Researcher: The target is an OTU ubiquitin thioesterase from the grass family, possibly just one domain of it: MASAEVPVDNNIDSTQPAESSANLSHGKKVFTDYSVTGIPGDGRCLFRSVAHGACIRSGKPIPNEDLQRKLADELRTMVADEFIKRRAETEWFVEGDFDTYVSQIRKPHVWGGEPELFMASHVLQMPITVYMHDKEAGGLIAIAEYGQEYGTEAPIQVLYHGYGHYEALQIPGKGGPRSRL

The starting design is a 74-residue minibinder: SLLQRRTRIFRQLTRNLTNIAFTILRQAGGNPSPDQRRAVDRILGQIERLKPKFERWERQYRREQRRRRGRHHQ

A model of the two together, with the target as the first chain:
Amino acid sequence: MASAEVPVDNNIDSTQPAESSANLSHGKKVFTDYSVTGIPGDGRCLFRSVAHGACIRSGKPIPNEDLQRKLADELRTMVADEFIKRRAETEWFVEGDFDTYVSQIRKPHVWGGEPELFMASHVLQMPITVYMHDKEAGGLIAIAEYGQEYGTEAPIQVLYHGYGHYEALQIPGKGGPRSRL
Amino acid sequence: SLLQRRTRIFRQLTRNLTNIAFTILRQAGGNPSPDQRRAVDRILGQIERLKPKFERWERQYRREQRRRRGRHHQ
Repeated sequence: MASAEVPVDNNIDSTQPAESSANLSHGKKVFTDYSVTGIPGDGRCLFRSVAHGACIRSGKPIPNEDLQRKLADELRTMVADEFIKRRAETEWFVEGDFDTYVSQIRKPHVWGGEPELFMASHVLQMPITVYMHDKEAGGLIAIAEYGQEYGTEAPIQVLYHGYGHYEALQIPGKGGPRSRL
Repeated sequence: SLLQRRTRIFRQLTRNLTNIAFTILRQAGGNPSPDQRRAVDRILGQIERLKPKFERWERQYRREQRRRRGRHHQ
């Protein structure tokens, strides 16, 4: 059954004209059908989650623990190098001294955040979307998007828990190739 | 332009950080745990420290562009 598109005000994610879902919270689409891949809380979680999603987006096998850690550490190094490569664009939005900030982010257990997601999108040349759980709606909402210049389809999907921890996320039809068929 | 690109990136990052902080507060239902409070404080502090840094850069950049135009038209 084709549903009429219900006009909704701002804060809807990137699914404007084809949106037929009426499951909205605060003007944002809410997703209730998804799977989460648990990620260790070892300070690498942002980089692990992104590396995991990059594998899914590329149609590669899901990395085991050892490979996931290796890919995360490699991504961290490339992100730090990307900050330096883009210093003219990035210096103003890192906290404190730029060289100190970059040297801290190179350390394997230092938590990453939104600036690192932004750089990771450039390193990978892939879009990344961050989701959080919306308690009132009982599902996920998109809260941040990076790397949209590399496309808007099948972004790397990560779940942020609201306390510094990230996990890998798969929302059907949003995060990459579906290989079950 | 550089100004347009940096302004867009700055607005994107601060909007995203604000969305995260707001979502954490909604999860807490008005009674945040110590961990949630620390996360919100960290994010709000990050925005608070970055905003004046960007605004100072923007003012300096605009002054530099005016000086270049002035020197060019002498």

How does it sit on the target?

Modeller: The binder uses two helices. Along the first, Ile9, Phe10 and Leu13 meet an aromatic patch made of the target's Trp92, Phe93, Phe118 and Tyr146. Further along, the helix crosses strands bearing the target's Met132, Ile143 and Tyr160. The second helix also covers the target's Trp92 and Phe93, and its Arg49 forms a salt bridge with the target's Glu95. All structures here, and every gain, loss or lack of change, are computed estimates rather than measurements.

Researcher: What happens if the binder takes Leu13 to Phe together with Asn16 to Asp?

Modeller: It is predicted to bind worse, so the start remains the current lead. Leu13 rests against the target's Phe93 and Tyr146, while Asn16 touches the target's Ala144 and hydrogen-bonds to Tyr146. The variant cannot be placed reliably, so its contacts offer no explanation, and neither edit can be singled out.

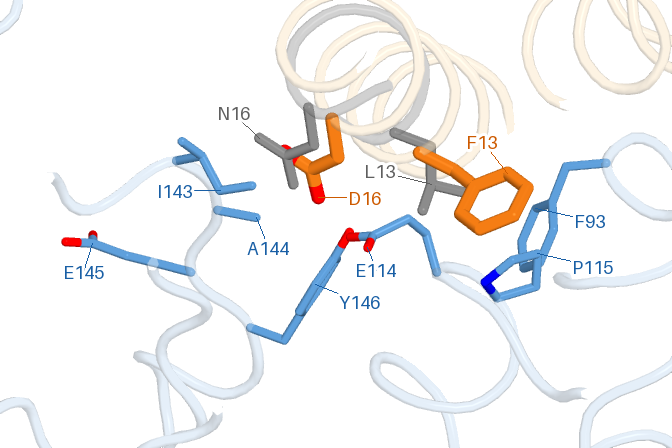
Leu13 to Phe and Asn16 to Asp are laid onto the earlier pose, with old side chains gray, new ones orange and target residues, including Phe93, Ala144 and Tyr146, blue. These views use one predicted model apiece and draw its polar contacts as dashes; the discussion ignores those that don't recur across predictions.

Researcher: What about Phe22 to Asn?

Modeller: Predicted affinity is about the same, and the edit is dropped. Neither side chain makes lasting contact with the target, which probably explains why a ring can give way to a small amide.

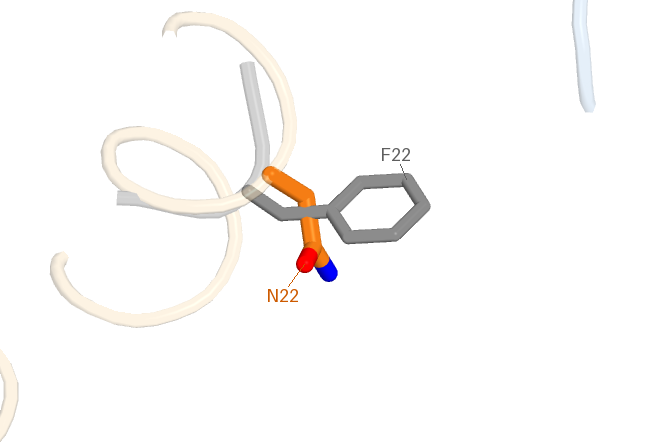
Phe22 to Asn is shown, with no target residue near enough to draw.

Researcher: And Leu13 to Phe paired with Gln27 to Glu?

Modeller: The modelled interaction hardly changes, and neither edit is kept. Phe13 still meets the target's Phe93 but trades Tyr146 for Glu114 and Pro115. Gln27's hydrogen bond to the target's His133 backbone gives way to Glu27 lying against Lys135, and the binder's Asn19 loses its bond to the target's Ile143 backbone. Since Phe13 is tolerated here, Asp16 is the likelier cause of the earlier setback.

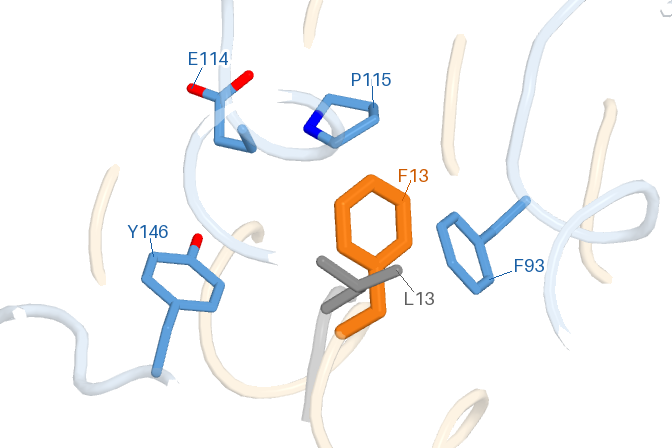
Leu13 to Phe is shown among the target's Phe93, Glu114, Pro115 and Tyr146.

Researcher: How does Gln27 to Asn do alone?

Modeller: It is expected to help, and this variant becomes the current lead. Asn27 keeps the hydrogen bond to the target's His133 backbone, adds one to the backbone of Lys135 and nestles against that residue. One methylene shorter, the amide seems better placed where the target's strand runs into a loop.

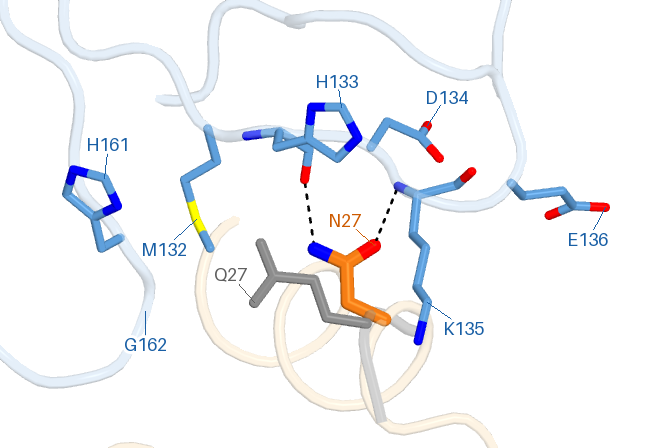
Gln27 to Asn is shown beside the target's His133, Asp134 and Lys135.

Researcher: From there, what about Asn27 to Asp with Gln46 to His?

Modeller: Predicted affinity decreases sharply, so both are discarded. Asp27 keeps its contacts with the target's Lys135 but loses the bond to His133. On the second helix, Gln46 only grazes the target's Phe93 and Glu95, whereas His46 sits against Glu95 and hydrogen-bonds to it. Unlike asparagine, a charged aspartate side chain cannot donate a hydrogen bond to a backbone carbonyl. That could explain the drop, though His46 may share the blame.

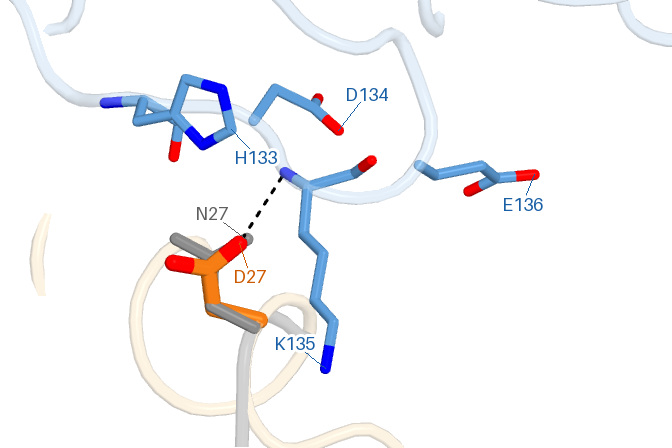
Asn27 to Asp is shown with the target's His133, Asp134, Lys135 and Glu136.

Researcher: What does Ala39 to Val do?

Modeller: By the model, binding is about equally likely, and Ala39 stays. From the second helix, alanine just brushes the target's Tyr160 and Gly162. Valine makes fuller contact with the target's loop at Gly162 and Tyr163, and the binder's Asn19 and Lys53 gain contacts too, without evident benefit.

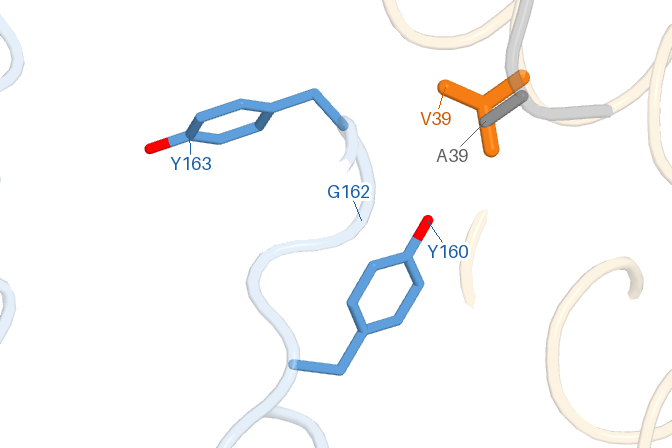
Ala39 to Val is shown near the target's Tyr160, Gly162 and Tyr163.

Researcher: And reversing a charge, Lys53 to Asp?

Modeller: That is expected to make little difference, so it is not kept. Lys53 lies against the target's Trp92, which the shorter aspartate scarcely reaches. The binder's Asn19 and Arg49 settle against the target's Ile143 and Glu95 respectively, perhaps offsetting the loss.

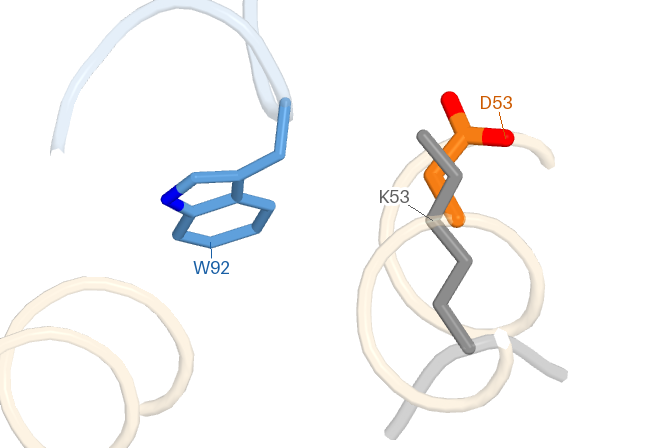
Lys53 to Asp is shown next to the target's Trp92.

Researcher: What comes of Ile20 to Arg plus Lys53 to Gln?

Modeller: Predicted affinity holds level, and the current lead stands. Like Ile20, Arg20 touches the target's Glu114, Ile143 and Tyr160, and it adds a salt bridge to Glu114 and a hydrogen bond to Tyr166. Gln53 bonds to the target's Trp92 backbone in place of lysine's packing. The new polar contacts may only repay the cost of pulling those groups out of water.

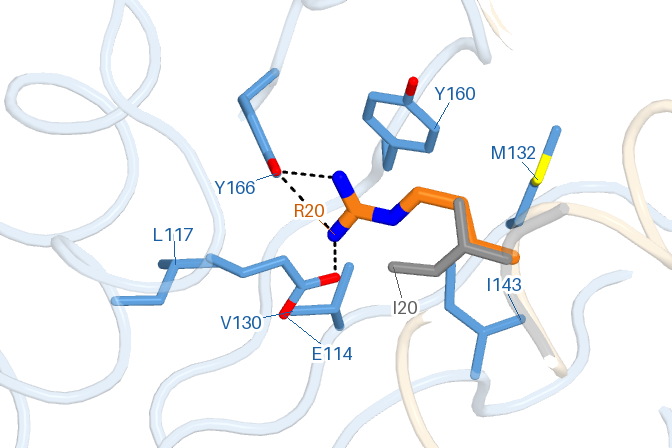
Ile20 to Arg is shown with the target's Glu114, Ile143, Tyr160 and Tyr166.

Researcher: How about Gln12 to Met?

Modeller: The modelled interaction gets stronger, and Met12 joins the current lead. Gln12 hydrogen-bonds to the backbone of the target's Glu145. Methionine gives that up to lie against the target's Phe118 and Tyr146. A flexible, nonpolar side chain probably suits those rings better than an amide does.

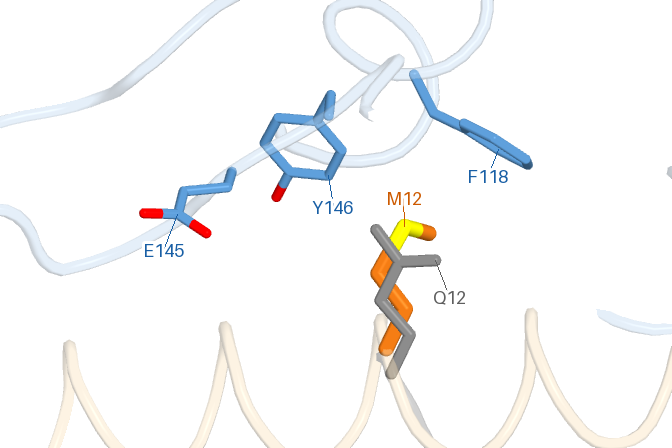
Gln12 to Met is shown by the target's Phe118, Glu145 and Tyr146.

Researcher: What happens with Asn16 to Ser?

Modeller: It is predicted to bind about as well, and Asn16 is retained. Asparagine touches the target's Ala144 and Tyr146 and hydrogen-bonds to Tyr146 and the Glu145 backbone. Serine keeps only the bond to Tyr146, and the binder's Lys53 slips off the target's Trp92. A small, neutral hydrogen-bonding group may be enough here.

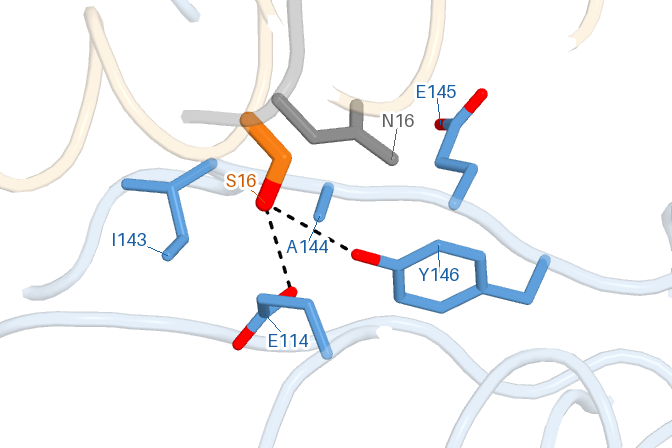
Asn16 to Ser is shown alongside the target's Ala144, Glu145 and Tyr146.

Researcher: The next step combines Phe10 to Tyr with Ile20 to Thr. How does it fare?

Modeller: Predicted affinity increases, and both edits are carried forward. Either ring at position 10 rests on the target's Trp92. Thr20 stays against the target's Ile143 and Tyr160 but no longer touches Glu114. Nearby, the binder's Thr23 and Ile24 pick up the target's Ile143 and Met132 respectively, while the binder's Asn19 loses its backbone bond to Ile143. This step alone cannot divide the credit.

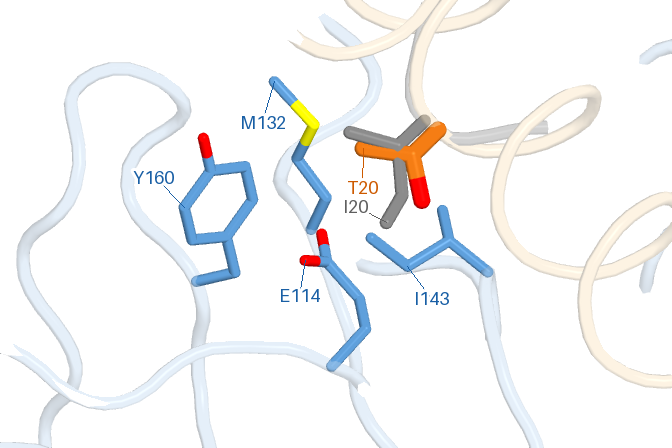
Ile20 to Thr is shown among the target's Glu114, Met132, Ile143 and Tyr160.

Researcher: And Thr23 to Gln?

Modeller: The modelled interaction is much the same, so Thr23 stays. Both residues touch the target's Met132 and Ile143, and glutamine extends to Asp134 and Ile141. The extra reach may be offset by the cost of holding a longer side chain still.

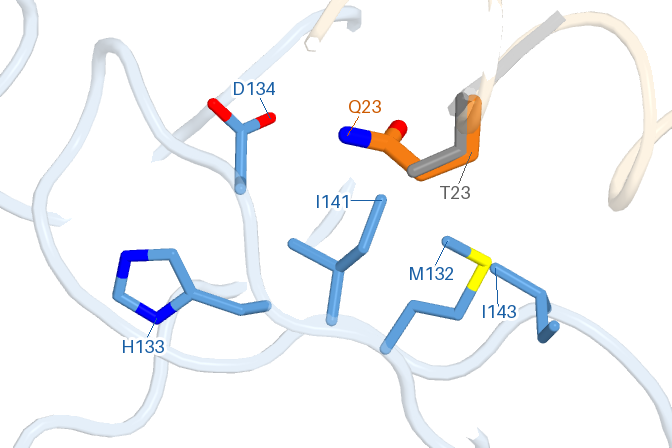
Thr23 to Gln is shown with the target's Met132, Asp134, Ile141 and Ile143.

Researcher: What about Phe22 to Met together with Ile24 to Gln?

Modeller: The pair is expected neither to help nor to hurt, and is left behind. Position 22 still has no stable partner. Gln24 preserves isoleucine's contacts with the target's Met132 and Gly162 and adds a hydrogen bond to the Gly162 backbone, while the binder's Ala39 meets the target's Tyr163. These additions bring no apparent gain.

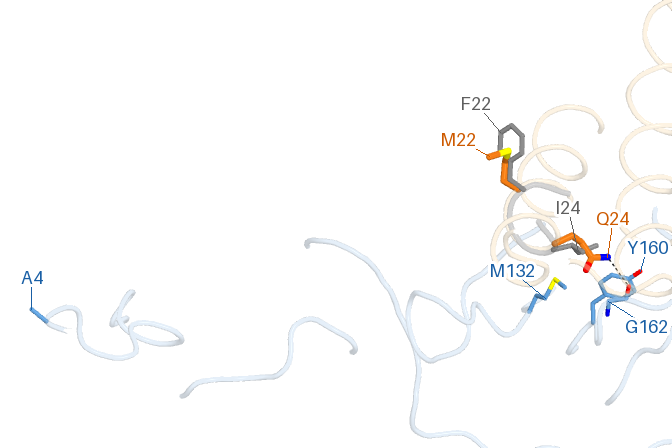
Phe22 to Met and Ile24 to Gln are shown with the target's Met132, Tyr160 and Gly162.

Researcher: How does Arg6 to Val turn out?

Modeller: That variant is more likely to bind, by the model, and becomes the current lead. Arg6, early in the first helix, hydrogen-bonds to the target's Ala88 backbone and leans on Trp92. Valine keeps only the Trp92 contact, and the binder's Trp57 now reaches that residue too. A compact hydrophobic side chain may let both helices fit around the ring more closely.

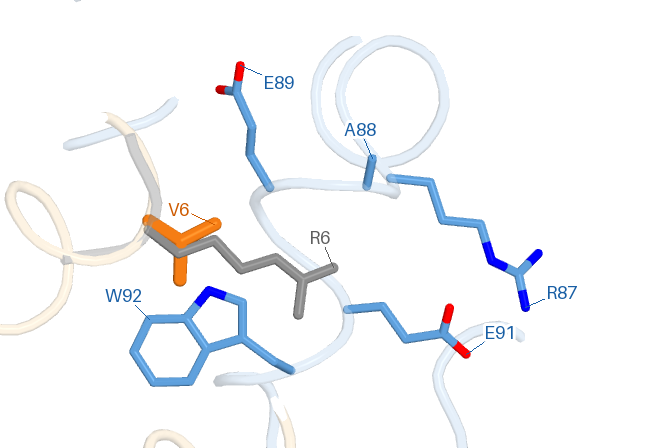
Arg6 to Val is shown near the target's Ala88, Glu89 and Trp92.

Researcher: What does Lys53 to Gln do by itself?

Modeller: Predicted affinity barely moves, and Lys53 remains. In the current lead it hydrogen-bonds to the target's Val94 backbone and forms a salt bridge with Glu95, whereas glutamine only skims Trp92, Phe93 and Val94. As with aspartate earlier, lysine's contacts appear dispensable.

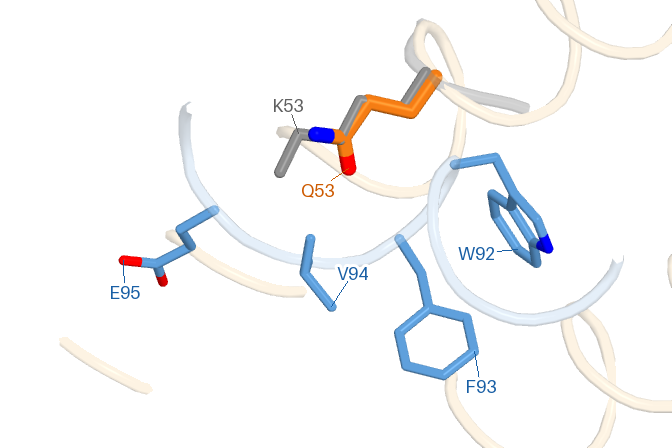
Lys53 to Gln is shown beside the target's Trp92, Phe93, Val94 and Glu95.

Researcher: And the reversal, Tyr10 to Phe?

Modeller: It is predicted to bind about equally well, so Tyr10 stays. Both rings sit on the target's Trp92, although with phenylalanine the binder's Leu50 loses touch with the target's Phe93. The hydroxyl seems unimportant, which points to Thr20 as the source of the earlier paired gain, perhaps because a smaller residue lets the helix settle against the target's strands.

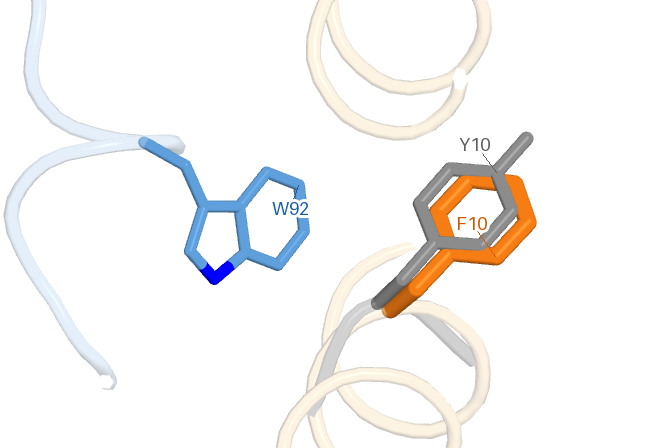
Tyr10 to Phe is shown by the target's Trp92, with the old binder laid onto the new pose.

Researcher: Which design ranks best overall?

Modeller: The one carrying Arg6 to Val, Phe10 to Tyr, Gln12 to Met, Ile20 to Thr and Gln27 to Asn. It is predicted to bind far better than the start, and its interface is modelled with confidence. Its sequence is: SLLQRVTRIYRMLTRNLTNTAFTILRNAGGNPSPDQRRAVDRILGQIERLKPKFERWERQYRREQRRRRGRHHQ

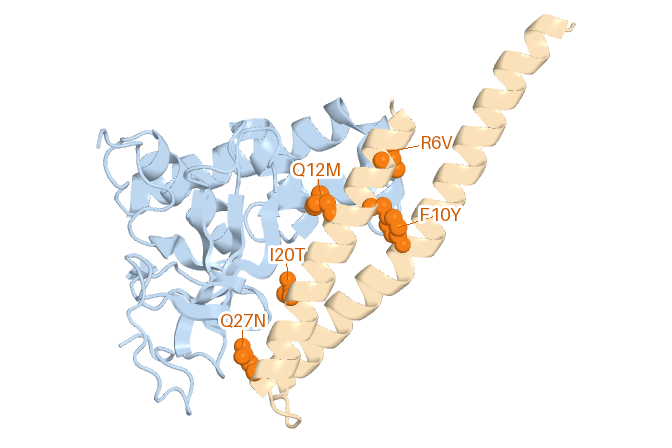
The whole final complex is shown with the target pale blue, the binder pale orange and side chains that differ from the start as orange spheres.

Researcher: So what does this target want from a binder?

Modeller: The predictions favor nonpolar cover for its aromatic patch: compact valine at binder position 6, either Phe or Tyr at 10, and methionine at 12 against the target's Phe118 and Tyr146. The binder's Ile9, Leu13, Leu50, Phe54 and Trp57 complete the cover of the target's Trp92 and Phe93.

Along the target's strands, they favor short, neutral, polar side chains: Asn or Ser at binder position 16, probably Thr at 20, and Asn at 27 to bond with the backbone of the target's His133 and Lys135.

They argue against aspartate at binder positions 16 and 27 and histidine at 46, though each appears only in a paired edit. Positions 22 and 53 tolerate the replacements tried, and reaching for extra contacts from 20, 23, 24 or 39 brings no predicted gain.